# A nanobody on the strand face of a cupin domain

A tyrosine stands out on the strands of this cupin type-1 domain-containing protein, with a tryptophan beside it and a patch of valine, leucine and isoleucine nearby. The binder designed against this surface is a nanobody. Both the structures and the effects on binding described here come from computation, not experiment.

Target sequence: MSNMSTTPLAGGSVKIVDSRTFPAATAIAVAEVTVEPGGMRELHWHPTEDEWTYFLSGTARVTEFASSSTAQTFDFQAGDVGFVPATYGHYVENTGNDTLKFLEIFNTGASKRDLSVRTLDDLLYTDIFQDVSLAQWLALIPPQLVQAHLQISNETIAGFNKTKQVVVGPN

Starting nanobody: QVQLQESGGGLVQAGGSLRLSCVASGRSDVVNNVVWFRQAPGKERKFVAAIFGELLFYAESVKGRFTISRDNAKNTVHLQMNSLKPEDTAVYYCHSLDMSRRAFYWGKGTQVTVSS

A model of the two together, with the target as the first chain:
């Protein structure tokens, strides 16, 4: 029986699926993510790992941003598989009226065999996968730089959330 | 070229059981990461169960009734379906994700019909 628990979030939930108990197996880390209608998996990227997004139910939109200033937007439904190369910025938006459910899947590679990385907290909140949240990054930058770069008010910047939200709800 | 073939569907009475198989031709690593979906006519495709390496996932509607498993020697993934309900009536598809080759493969589907 897997040691899984569902963590509620502002716009959905995440269930951590742990593969660390099988040291001889292919190193796979999986997060089961739900997003309420109108919500999204926040803008982020993984500096070192490719990500597979496996859509289980509902419909989604993903924009992938490459370091070459190219962005492409794709629509997905249940049974579709997305792929996000390491370093590419992205989000996953629920475009439907029902709960979106999908898997974030990371393959750590044969040469590394890092079977100790198992939980969604390890994937989304920890430095082990070096997951970087755009919103968290902007909230931690000196406000004057953000104001100068984005041309937004200091009042707006003061409202930014300094913690990773993982999933952002509607509104 | 890799292909997936489902089998084991058919007509069964409510409360009965069926065992579906998804057999991959070619390489054995194609069955490492497999998802079962089902689709009733006029409805969107729905997740049923998945096996990723040794990790297992189930839709809430089938937990405790369905069991997914893999037989590496036969290059096959099974879906054991017990306590079947009319709501389980659908075409069942297996879908494989081959991460190392950045490819995925669909089976052609097998019909499951559960009568009252």

Numbering runs sequentially along each chain rather than by an antibody scheme. Initially, binder V35, F37, F52, H95 and L97 surround the tyrosine, target Y54. Each step mutates the working design, the best so far, and is compared with it.

## CDR3 and the edge of CDR2

The first step changes L to T at position 97, and predicted affinity is about the same. The leucine rests against target W52 and Y54, while threonine keeps the tryptophan contact and hydrogen-bonds to the tyrosine. The polar bond may offset the smaller nonpolar surface. Leucine stays.

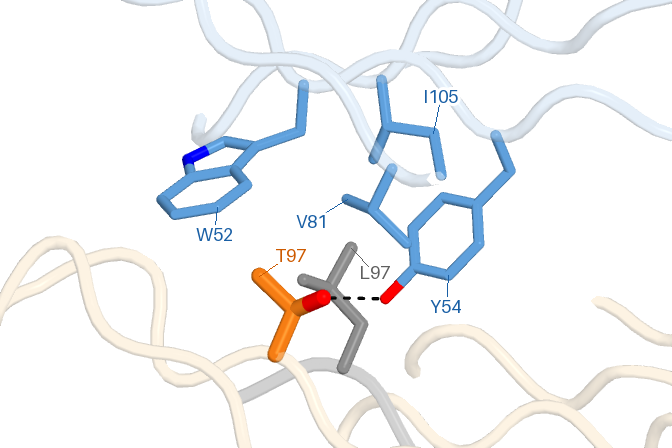
L to T at position 97 near target W52 and Y54, with the old side chain gray, the new one orange and the target's residues blue. Dashes in these pictures mark polar contacts in a single prediction; the text counts only contacts that most of the models share.

With E to L at position 54, the design scores level with the working design. The glutamate only grazes target F22, and leucine does little more, brushing F22 and A24. The mutation is not kept.

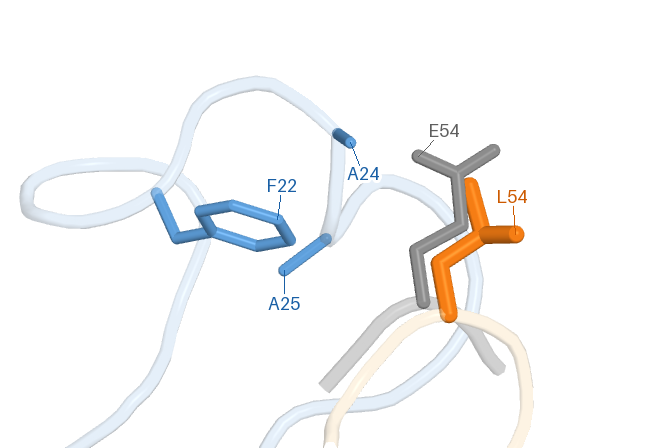
E to L at position 54, beside target F22, A24 and A25.

E to D at position 54 likewise leaves predicted binding essentially unchanged, and is set aside. The shorter acid skims the same target residues as leucine. Elsewhere, binder R102 loses its salt bridge to target D50, while binder L97 gains contact with target V81.

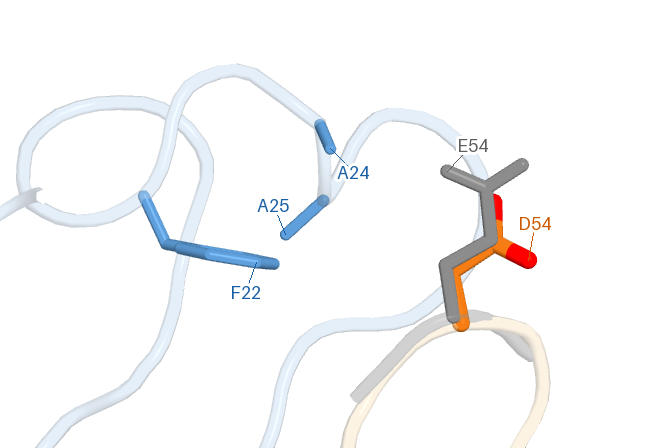
E to D at position 54, with target F22, A24 and A25.

For L to G at position 97, predicted affinity is lower. Glycine scarcely reaches target W52 and Y54, and binder F37 and H95 lose, respectively, their packing and hydrogen bond with that tyrosine. Since threonine is tolerated, the position seems to need some side chain to fill the space. Leucine again remains.

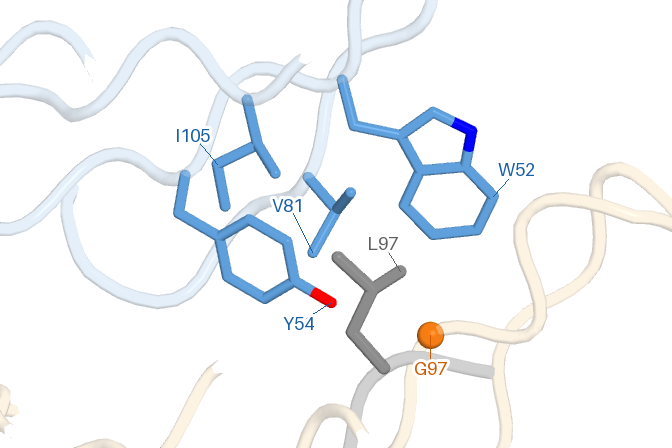
L to G at position 97, near target W52 and Y54.

## CDR2 and its neighbours

The next step combines F to Y at position 52 with L to E at position 55, and predicted binding is far weaker. In the working design, binder F52 lies against target Y54, L103 and I105, and binder L55 against target V17 and V30. The variant has no reliable placement and is discarded. Adding a hydroxyl and a charge to these nonpolar contacts may be costly, but their effects cannot be separated.

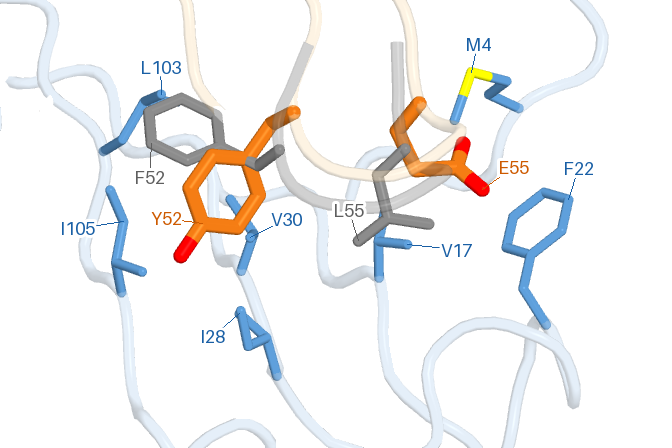
F to Y at position 52 and L to E at position 55, among target V17, V30, L103 and I105.

Pairing E to T at position 54 with R to G at position 102 makes little difference to predicted affinity. Threonine, like glutamate, just brushes target F22. Glycine gives up the arginine's salt bridge to target D50 and its packing on target W52 and F83, so these contacts appear dispensable here. Neither mutation is adopted.

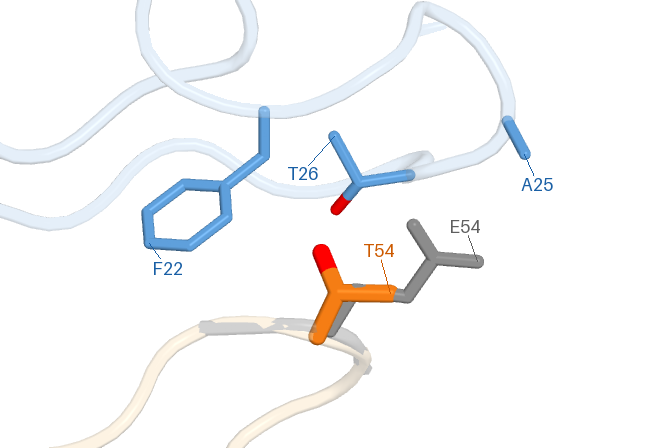
E to T at position 54, near target F22, A25 and T26.

After V to L at position 31, the design scores about the same. Neither side chain makes lasting contact with the target, and valine is retained.

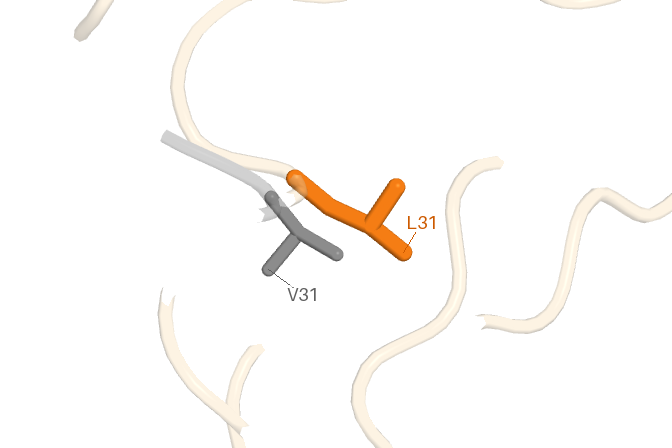
V to L at position 31, with no target residue close enough to draw.

V to D at position 35 together with F to S at position 52 scores far below the working design. Both original residues touch target Y54, and the variant cannot be placed with confidence. A charge beside that ring, a cavity left by serine, or both could be responsible. The pair is dropped.

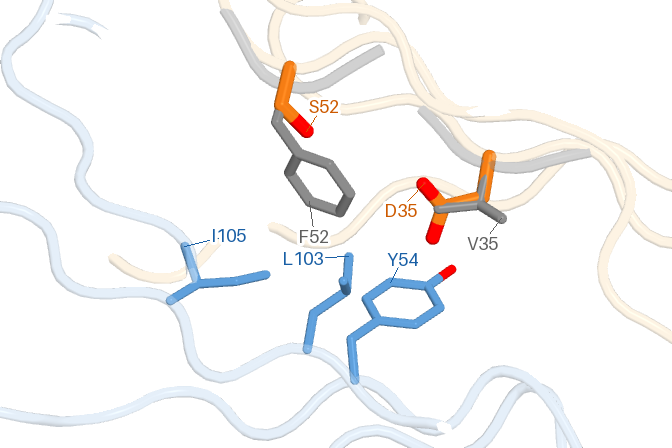
V to D at position 35 and F to S at position 52, laid onto the earlier design's pose beside target Y54, L103 and I105.

When F to Q at position 57 accompanies H to F at position 95, predicted affinity is much lower. Binder F57 normally covers target V30 and L103, while binder H95 hydrogen-bonds to target Y54, which phenylalanine cannot do. That bond may matter, but the variant's pose is uncertain and neither mutation is isolated. Both are rejected.

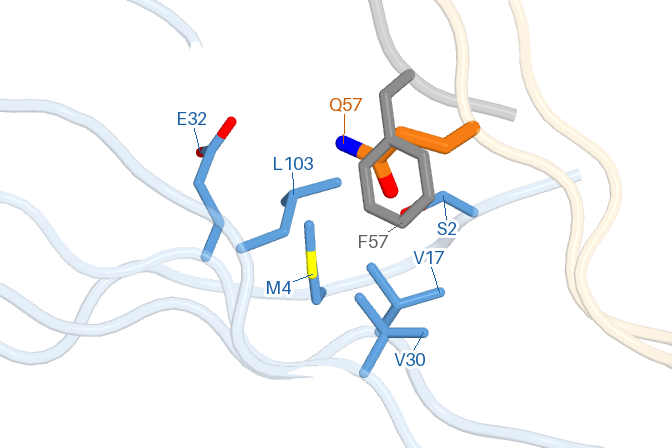
F to Q at position 57, near target V30, E32 and L103.

## The surface around target V17 and V30

With L to Y at position 55, predicted binding is stronger. Leucine touches target V17 and V30; tyrosine keeps these, extends to D18, F22, A25 and I28, and hydrogen-bonds to the I28 backbone. A broad ring with a polar tip seems to suit a nonpolar patch edged by polar groups. This variant becomes the working design.

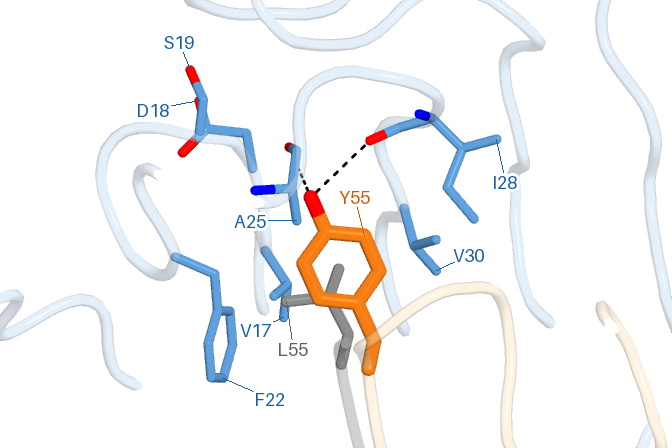
L to Y at position 55, among target V17, F22, I28 and V30.

E to T at position 54, now made alone, leaves predicted affinity about where it is. Glutamate lightly touches target A25, and threonine grazes A25 and T26. The position still appears peripheral, and glutamate stays.

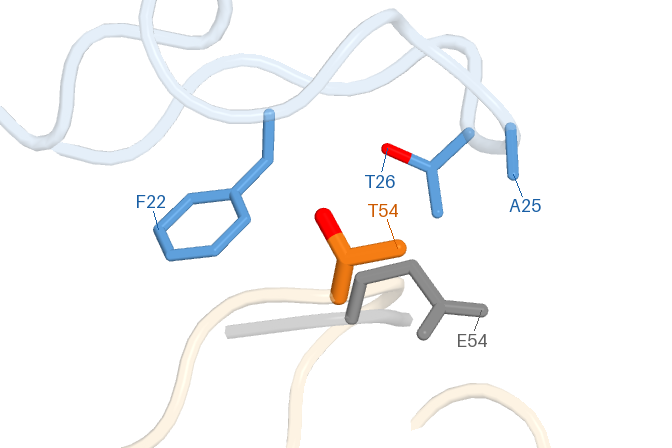
E to T at position 54, beside target A25 and T26.

The step from F to D at position 57 gives higher predicted affinity and is carried forward. The ring's contacts with target V17, V30, E32 and L103 give way to a salt bridge with target K101, despite the like charge of target E32 nearby. Binder Y55 also shifts, leaving target D18, F22 and A25 to hydrogen-bond with E32. The charge pairing and the resettled tyrosine plausibly outweigh the lost packing.

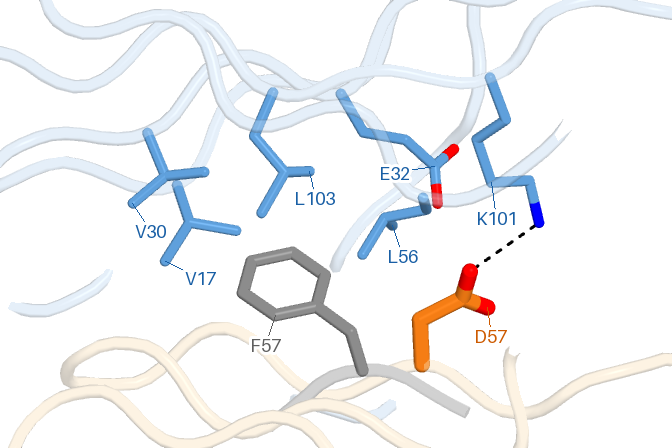
F to D at position 57, near target E32, K101 and L103.

Combining Y to F at position 55 with R to P at position 102 makes predicted binding weaker. Phenylalanine preserves the ring's packing but cannot hydrogen-bond to target E32. Proline touches target W52 but loses D50 and F83. The earlier tolerance of glycine at position 102 points toward the missing hydroxyl, although proline could also distort CDR3. The working design stands.

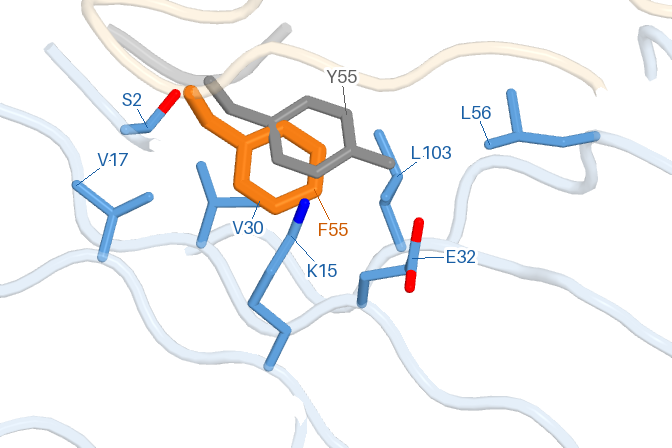
Y to F at position 55, with target K15, V17, V30 and E32.

## The CDR2 turn and the target's loops

F to V at position 52, made with S to K at position 96, scores above the working design, and both are kept. Valine retains target L103 but lets go of Y54 and I105, while neither residue at position 96 steadily touches the target. Binder V31 now meets target F22, and binder E54 reaches target S19 and hydrogen-bonds to T21. A smaller nonpolar residue may let CDR2 settle closer, but an indirect effect of the lysine cannot be excluded.

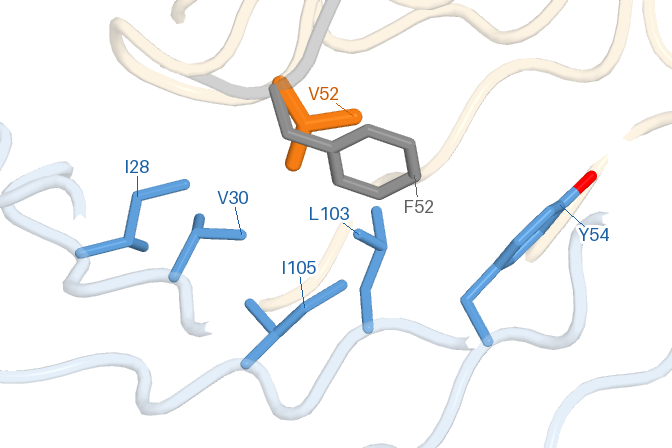
F to V at position 52, near target Y54, L103 and I105.

For G to L at position 53, predicted affinity is lower, so glycine remains. Leucine packs against target F22, I28 and V30, where glycine makes only glancing contact with S19, F22 and I28. However, binder V31, E54 and M99 lose their packing on target F22, S19 and W52, respectively. The added bulk probably displaces its neighbours.

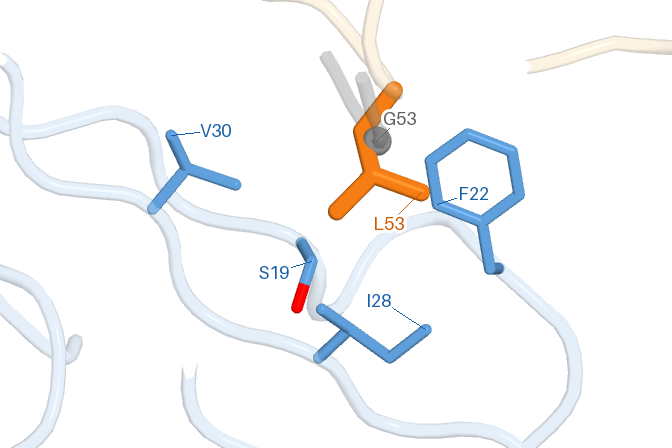
G to L at position 53, among target S19, F22, I28 and V30.

## What the target wants from a binder

The best design carries F to V at position 52, L to Y at position 55, F to D at position 57 and S to K at position 96. It scores far above the start, and its interface is predicted with confidence.

Final nanobody: QVQLQESGGGLVQAGGSLRLSCVASGRSDVVNNVVWFRQAPGKERKFVAAIVGEYLDYAESVKGRFTISRDNAKNTVHLQMNSLKPEDTAVYYCHKLDMSRRAFYWGKGTQVTVSS

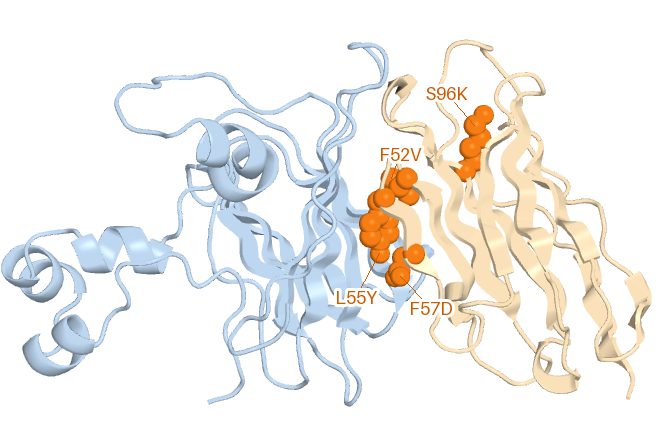
The final complex, with the target pale blue, the binder pale orange and the side chains that differ from the start as orange spheres.

The predictions favor enclosing target Y54 with nonpolar binder residues, V35, F37 and L97, plus a hydrogen bond from binder H95. Threonine also serves at position 97. Over target V17 and V30, they favor tyrosine at binder position 55, its hydroxyl reaching target E32, and aspartate at position 57, facing target K101. Valine at position 52 suits target L103, though it is tested only alongside K96. Binder positions 31, 54 and 102 look tolerant in the designs where that is tested.

They disfavor glycine at position 97 and bulk at position 53. On the weaker evidence of paired mutations, they also argue against acids at positions 35 and 55, hydroxyl-bearing residues at position 52, and removing the hydrogen-bonding groups of binder Y55 or H95.